# Designing a nanobody against a Lactobacillaceae reductase

The target was a reductase from Lactobacillaceae, possibly a single domain of it.

Target sequence: MLFKYKDDYQKIVYDLLSLVPNMDKMDRITDEIDWYQDDDSRNFYLWKDQNDNWSGLLGVEDKEQNLLIRRLILVPEMFTLPNCFKMLDELEKIDLGKKIVGSLETAKVCEEWEQAQNE

Starting nanobody, numbered sequentially along the chain: QVQLVETGGGLVQPGGSLKLSCAASGSDIDDYVMGWYRQAPGKQRELVATMRGDFPTNSEDSVKGRFTISRDNAKNTVYLQMNSLKPEDTAVYYCNAIDYYNISLQYWGQGTQVTVSS

Modelled complex:
């Protein structure tokens, strides 16, 4: 289940962003959170798993024709392709009419998700 | 590409301790989600513990409090400290690395046998 970012979620988002390789400096994580808050086209969505735990984060930028996935993050114990697909499926239901596209960092999972939908 | 070699398995009496090591080569373990799995005869391979960077580690409930995953980045090595061992912990223990940016790329070690027996 996806939840759009609200003020109360900042600590959770901080912790999830720490999973990204080379995000080892507090200033980099804080700068990214501020960068999303500075532009309405950039949104975080938090993901709850079936056990009601905060287990994932999507960083999304709304482009003119596409919805760009900048971050797709799962906690280590939930780090599976099916869970990535659940997050993308739920996002697609929220923003009908725009094609979901991957960034350099998310291209592989977005390509696999598109392939799974065609079959 | 990362290659993983487990060491530290063996025969131990119930209540004993072992420390498994997973030496990684070819890539930095910080680029992966690292985990320990185990497989007992006739059973499915099951997750024991995982870690990623500085994010808090997680261990399966059946081993929580007894098994601790840790790392030494300078040695590019992941560990599993196993305390209060029980006969039901008898299994082959495998190190696993999942590529953070390509979740379909997983790498496995050959495994190390742990036998807990009187």
């Amino acid at each position: 289940m996806l939840f759009k970012y609200k003020d109360d979620y900042q600590k959770i988002v901080y912790d999830l962003l720490s999973l990204v390789p080379n995000m080892d400096k507090m200033d980099r994580i804080t700068d990214e959170i501020d960068w999303y808050q500075d532009d309405d086209s950039r949104n975080f969505y938090l993901w709850k798993d079936q056990n009601d735990n905060w287990s994932g984060l999507l960083g999304v930028e709304d482009k003119e024709q596409n919805l760009l996935i900048r971050r797709l993050i799962l906690v280590p114990e939930m780090f599976t392709l099916p869970n990535c697909f659940k997050m993308l499926d739920e996002l697609e239901k929220i923003d009908l009419g725009k094609k979901i596209v991957g960034s350099l960092e998310t291209a592989k999972v977005c390509e696999e998700w598109e392939q799974a939908q065609n079959e | 590409q990362v290659q993983l070699v487990e060491t530290g398995g063996g025969l131990v009496q119930p209540g004993g301790s072992l420390k498994l090591s997973c030496a990684a080569s070819g890539s930095d373990i910080d680029d992966y989600v690292m985990g320990w799995y185990r497989q007992a005869p006739g059973k499915q391979r099951e997750l024991v513990a995982t870690m990623r960077g500085d994010f808090p580690t997680n261990s399966e409930d059946s081993v929580k409090g007894r098994f601790t995953i840790s790392r030494d980045n300078a040695k590019n090595t992941v560990y599993l400290q196993m305390n209060s061992l029980k006969p039901e912990d008898t299994a082959v223990y495998y190190c696993n690395a999942i590529d953070y940016y390509n979740i379909s790329l997983q790498y496995w070690g050959q495994g190390t046998q742990v036998t807990v027996s009187s």

However plausible, the structures and binding effects described here were computed, not measured.

1. The first mutant put proline in place of the nanobody's Val33, which touched target Pro76 and Phe79, and arginine in place of its Tyr101, which touched target Pro21 and Glu105. Against the starting design, our initial reference, this was predicted to weaken binding greatly. No reliable complex emerged. Proline may have strained the backbone, but either swap could have been responsible.

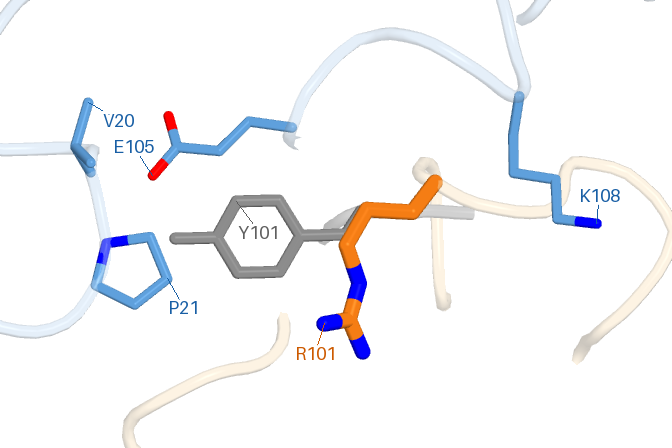
Arginine (orange) in place of Tyr101 (gray), overlaid on the reference pose, with target Pro21 and Glu105 in blue. Each close-up shows one of several predicted models, with close polar atoms joined by dashes; the discussion ignores those that don't recur across predictions.

2. Next came lysine in place of Ile103, which lay against target Phe79, Thr80 and Leu81, and aspartate in place of Ser104, which hydrogen-bonded to target Glu112. The pair was computed to be very unfavorable, with no dependable pose. Plausibly, lysine brought charge to a greasy patch, or aspartate repelled the glutamate.

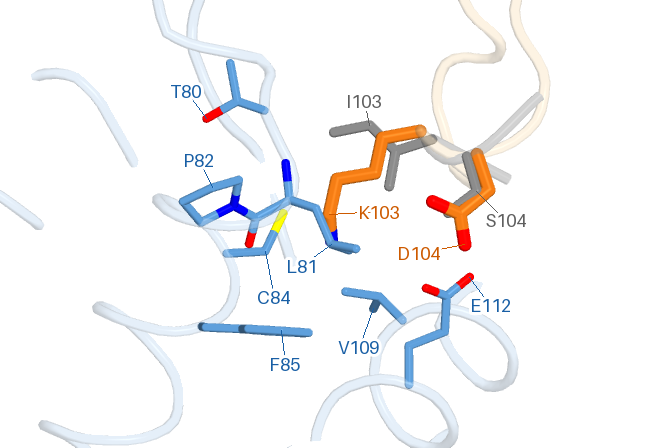
Lysine and aspartate at 103 and 104, overlaid on the reference pose, with target Leu81 and Glu112.

3. Tyrosine went in place of Phe55, which touched target Asp15, Leu19, Val75 and Pro76, and tryptophan in place of Tyr100, which touched target Leu19, Val20, Pro21 and Phe79. This mutant was predicted to strengthen binding and became the reference. Tyr55 lost target Asp15, while Trp100 kept its neighbors and added target Ile73. The larger ring may have filled this hydrophobic site better, though the swaps were not separated.

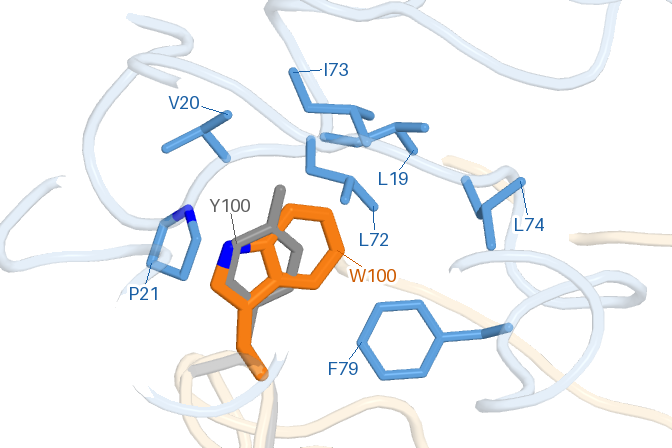
Tryptophan in place of Tyr100, with target Leu19, Ile73 and Phe79.

4. This mutant had tyrosine in place of Asn58, which grazed target Glu77, and leucine in place of Ile98, which rested on target Phe79. Predicted binding weakened sharply, and the nanobody could not be placed reliably, leaving the cause unclear.

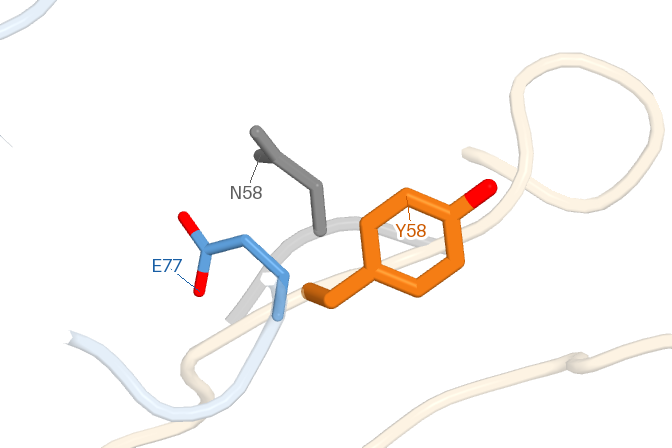
Tyrosine in place of Asn58, overlaid on the reference pose, with target Glu77.

5. In the nanobody's CDR3 loop, glutamate went in place of Asp99, which brushed target Phe79, and phenylalanine in place of Asn102, which met target Lys108. The swaps were computed to be strongly unfavorable. No trustworthy pose resulted; perhaps one of the larger side chains did not fit.

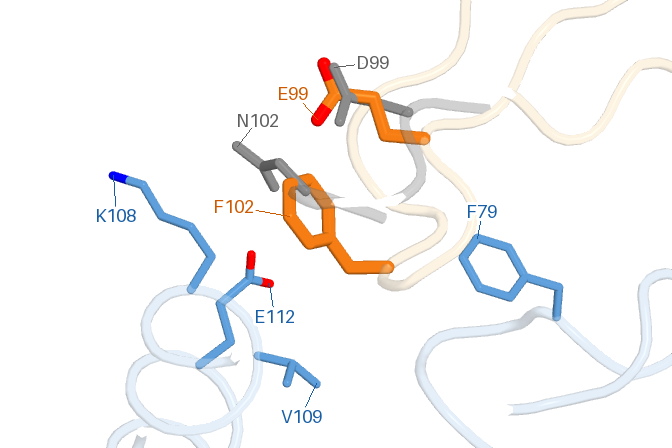
Glutamate at 99 and phenylalanine at 102, overlaid on the reference pose, with target Phe79 and Lys108.

6. Methionine went in place of Thr50, beside target Pro76 and Glu77, and valine in place of Ile103, beside target Phe79, Thr80 and Leu81. Together they were predicted to weaken binding severely, and the pose became uncertain. Methionine may have crowded its site, or the shorter valine may have left a gap.

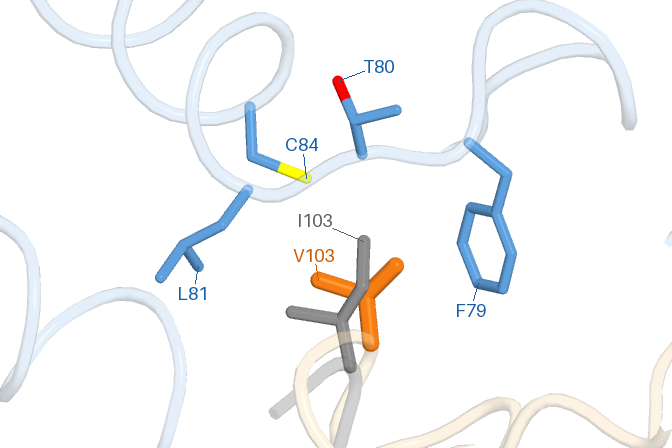
Valine in place of Ile103, with target Phe79, Thr80 and Leu81.

7. Then came asparagine in place of Thr57, which had no consistent target partner, and tryptophan in place of Ile98, against target Phe79. This was computed to be highly unfavorable, with no credible complex. One possibility is that position 98 needed isoleucine's particular shape, which would also fit the earlier leucine mutant.

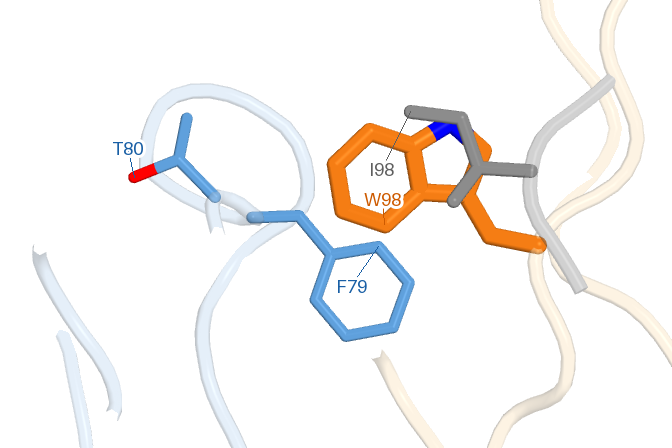
Tryptophan in place of Ile98, with target Phe79 and Thr80.

8. Tyrosine went in place of Val33, which touched target Pro76 and Phe79, and aspartate in place of Tyr55, which touched target Leu19, Val75 and Pro76. Binding was predicted to weaken greatly, and no pose could be trusted. Excess bulk at 33, or a charge facing nonpolar residues at 55, could explain it.

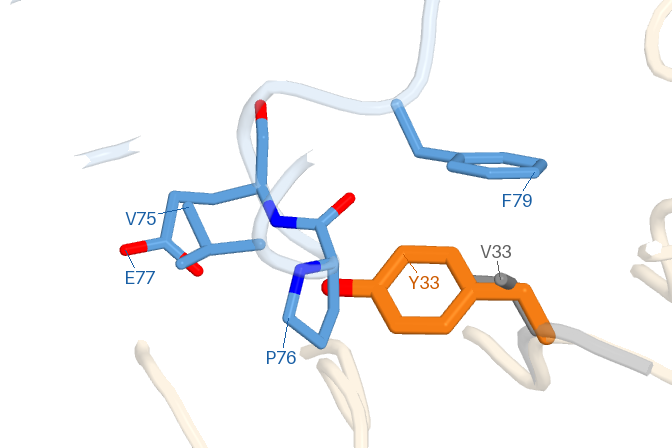
Tyrosine in place of Val33, overlaid on the reference pose, with target Pro76 and Phe79.

9. This mutant had tyrosine in place of Asp31, which grazed target Pro21, and lysine in place of Arg52, which touched target Leu19, Pro21 and Pro76 and hydrogen-bonded to that leucine's backbone. Computed to be favorable, it became the reference. Tyr31 lay against target Pro21 and hydrogen-bonded to target Asn22, while Lys52 kept only the leucine, backbone bond included. Aromatic rings pair well with proline, so tyrosine plausibly contributed, though it was not tested alone.

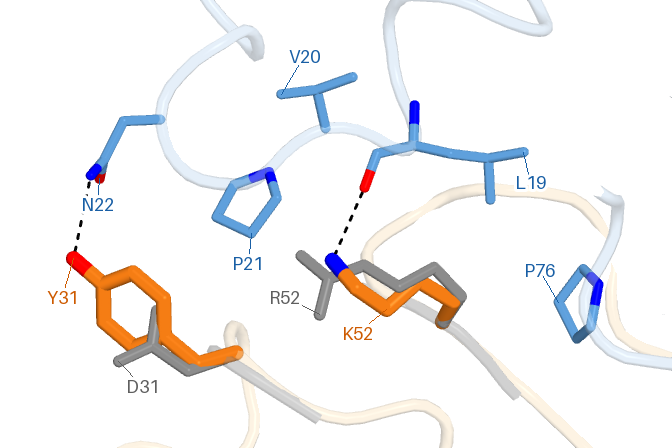
Tyrosine at 31 and lysine at 52, with target Leu19, Pro21 and Asn22.

10. Arginine returned in place of Lys52, which bonded to the backbone of target Leu19, and tyrosine in place of Trp100, which touched target Leu19, Val20, Pro21, Ile73 and Phe79. These reversals were predicted to weaken binding. Arg52 regained target Pro21 and Pro76, but Tyr100 lost target Leu19 and Ile73, suggesting that a less filled hydrophobic site carried a cost.

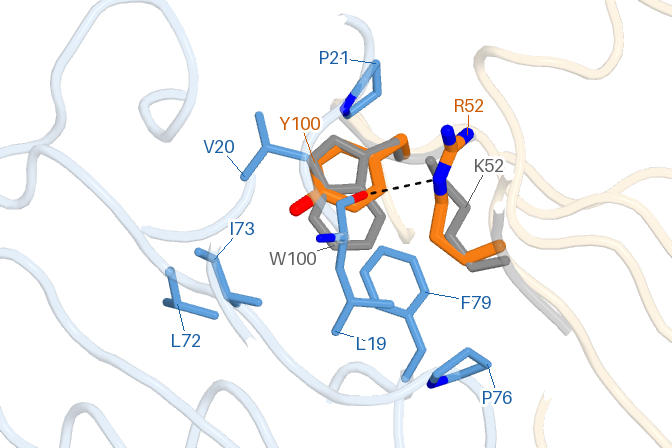
Arginine at 52 and tyrosine at 100, with target Leu19, Ile73 and Pro76.

11. Aspartate went in place of Tyr31, which engaged target Pro21 and Asn22, and serine in place of Tyr101, which touched target Pro21 and Glu105. The computed effect was very unfavorable, and the complex was poorly defined. Stripping both rings from around that proline probably removed useful packing.

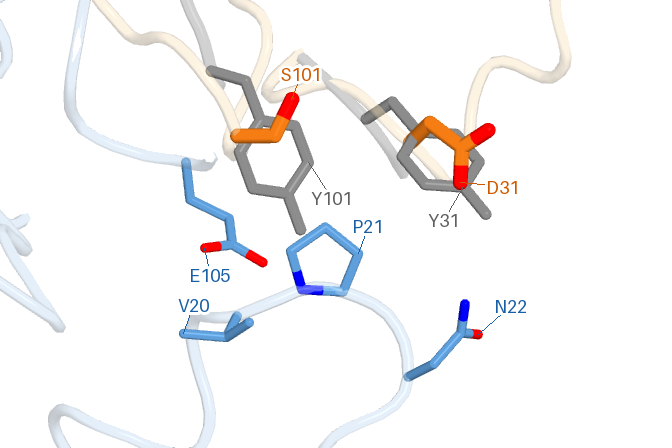
Aspartate at 31 and serine at 101, with target Pro21, Asn22 and Glu105.

12. Alanine went in place of Pro56, which had no lasting target contact, and leucine in place of Ile103, against target Phe79, Thr80 and Leu81. The pair was predicted to strengthen binding and joined the reference. Leu103 kept those partners and reached target Cys84, so its branching may have suited the patch better. Ala56 still lacked a steady partner, but it may have reshaped its loop: among nearby shifts, nanobody Thr57 gained contact with target Glu77 and nanobody Asn58 lost it.

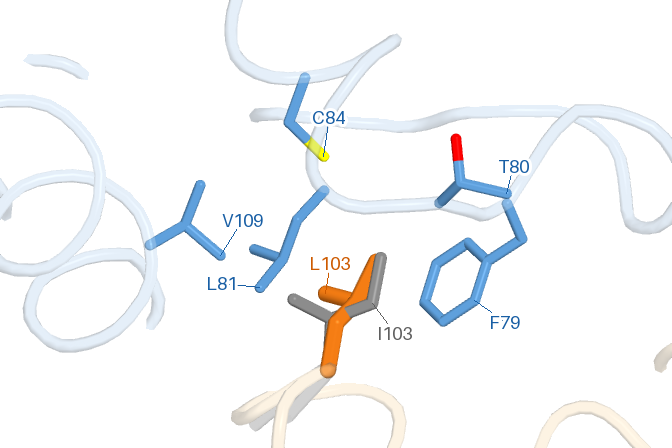
Leucine in place of Ile103, with target Phe79, Leu81 and Cys84.

13. Next came valine in place of Tyr31, partner of target Pro21 and Asn22, and tryptophan in place of Tyr101, partner of target Pro21 and Glu105. This was computed to be unfavorable. Trp101 kept the same neighbors, but Val31 only skimmed the proline, and both it and nanobody Asp30 lacked the former hydrogen bonds to target Asn22. Those losses offered the likeliest explanation.

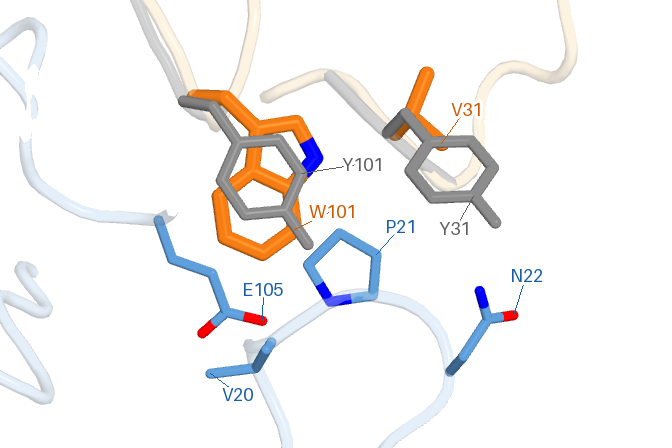
Valine at 31 and tryptophan at 101, with target Pro21, Asn22 and Glu105.

14. Isoleucine went in place of Asp30 and leucine in place of Tyr31. Both old residues touched target Pro21 and hydrogen-bonded to target Asn22, the aspartate to its backbone. Predicted binding weakened drastically, with no reliable pose. Neither new side chain could form hydrogen bonds, which likely mattered.

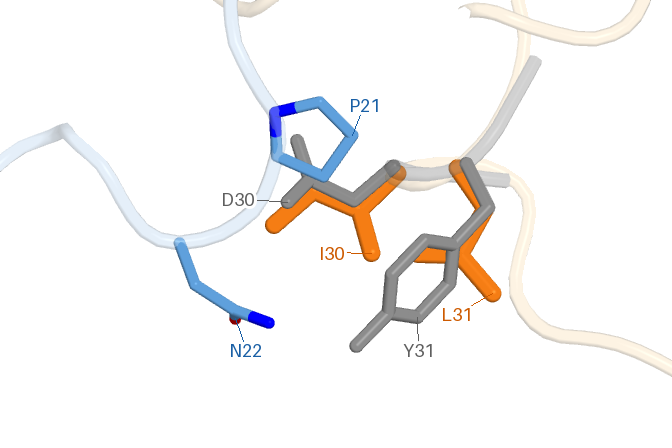
Isoleucine at 30 and leucine at 31, overlaid on the reference pose, with target Pro21 and Asn22.

15. Serine went in place of Lys52, now touching target Leu19 and Pro21, and phenylalanine in place of Trp100, whose partners included target Ile73. The swaps were predicted to weaken binding. Ser52 kept the backbone bond to target Leu19 but otherwise touched only target Pro76, and Phe100 lost target Ile73. Either smaller side chain may have loosened the packing.

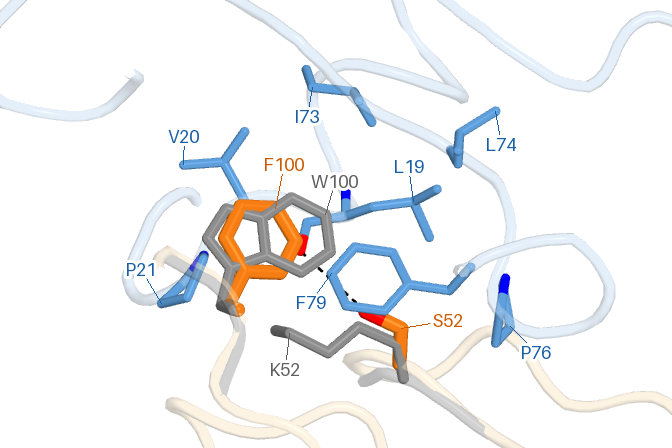
Serine at 52 and phenylalanine at 100, with target Leu19, Ile73 and Pro76.

16. This mutant had tyrosine in place of Trp100, in the hydrophobic site including target Ile73, and phenylalanine in place of Tyr101, against target Pro21 and Glu105. It was computed to be unfavorable. Phe101 kept its partners, whereas Tyr100 again missed the isoleucine. That pointed to tryptophan's reach, although the lost hydroxyl at 101 may also have counted.

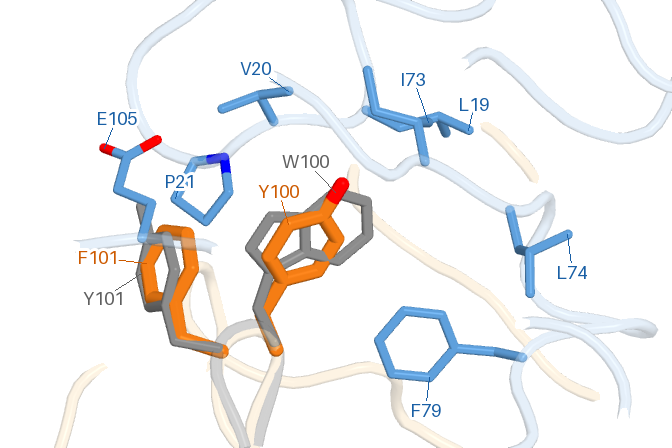
Tyrosine at 100 and phenylalanine at 101, with target Pro21, Ile73 and Glu105.

The best design was mutant 12, carrying Tyr31, Lys52, Tyr55, Ala56, Trp100 and Leu103. Together, these swaps were predicted to strengthen binding greatly over the start.

Final sequence: QVQLVETGGGLVQPGGSLKLSCAASGSDIDYYVMGWYRQAPGKQRELVATMKGDYATNSEDSVKGRFTISRDNAKNTVYLQMNSLKPEDTAVYYCNAIDWYNLSLQYWGQGTQVTVSS

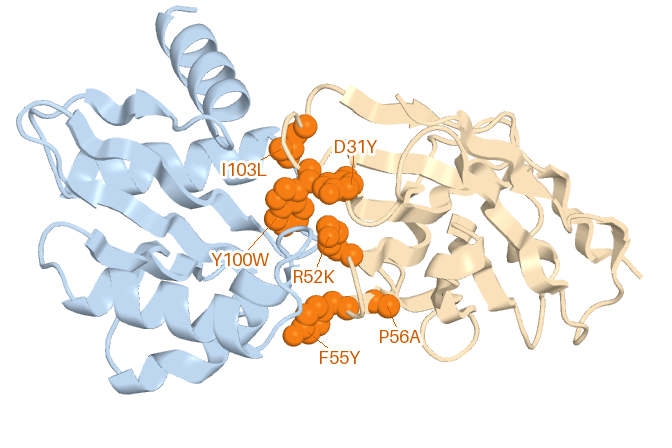
The final complex, with the target pale blue, the nanobody pale orange and the changed side chains as orange spheres.

So what did this target want? The predictions favored tryptophan at nanobody position 100, spanning target Leu19, Val20, Pro21, Ile73 and Phe79, and leucine at 103, reaching target Cys84. The nanobody's aliphatic Val33 and Ile98 also met target Phe79, its tyrosines at 31 and 101 flanked target Pro21, and its ring at 55 lay on target Leu19. Around this packing, the favored design placed hydrogen bonds from its Asp30 and Tyr31 to target Asn22, its Lys52 to the backbone of target Leu19, and its Ser104 to target Glu112.

The predictions disfavored mutants with smaller rings at 100, aliphatic residues at 30 or 31, charges at 55, 101, 103 or 104, or the replacements tried at 33 and 98. Because swaps always came in pairs, each single-position preference remained an inference.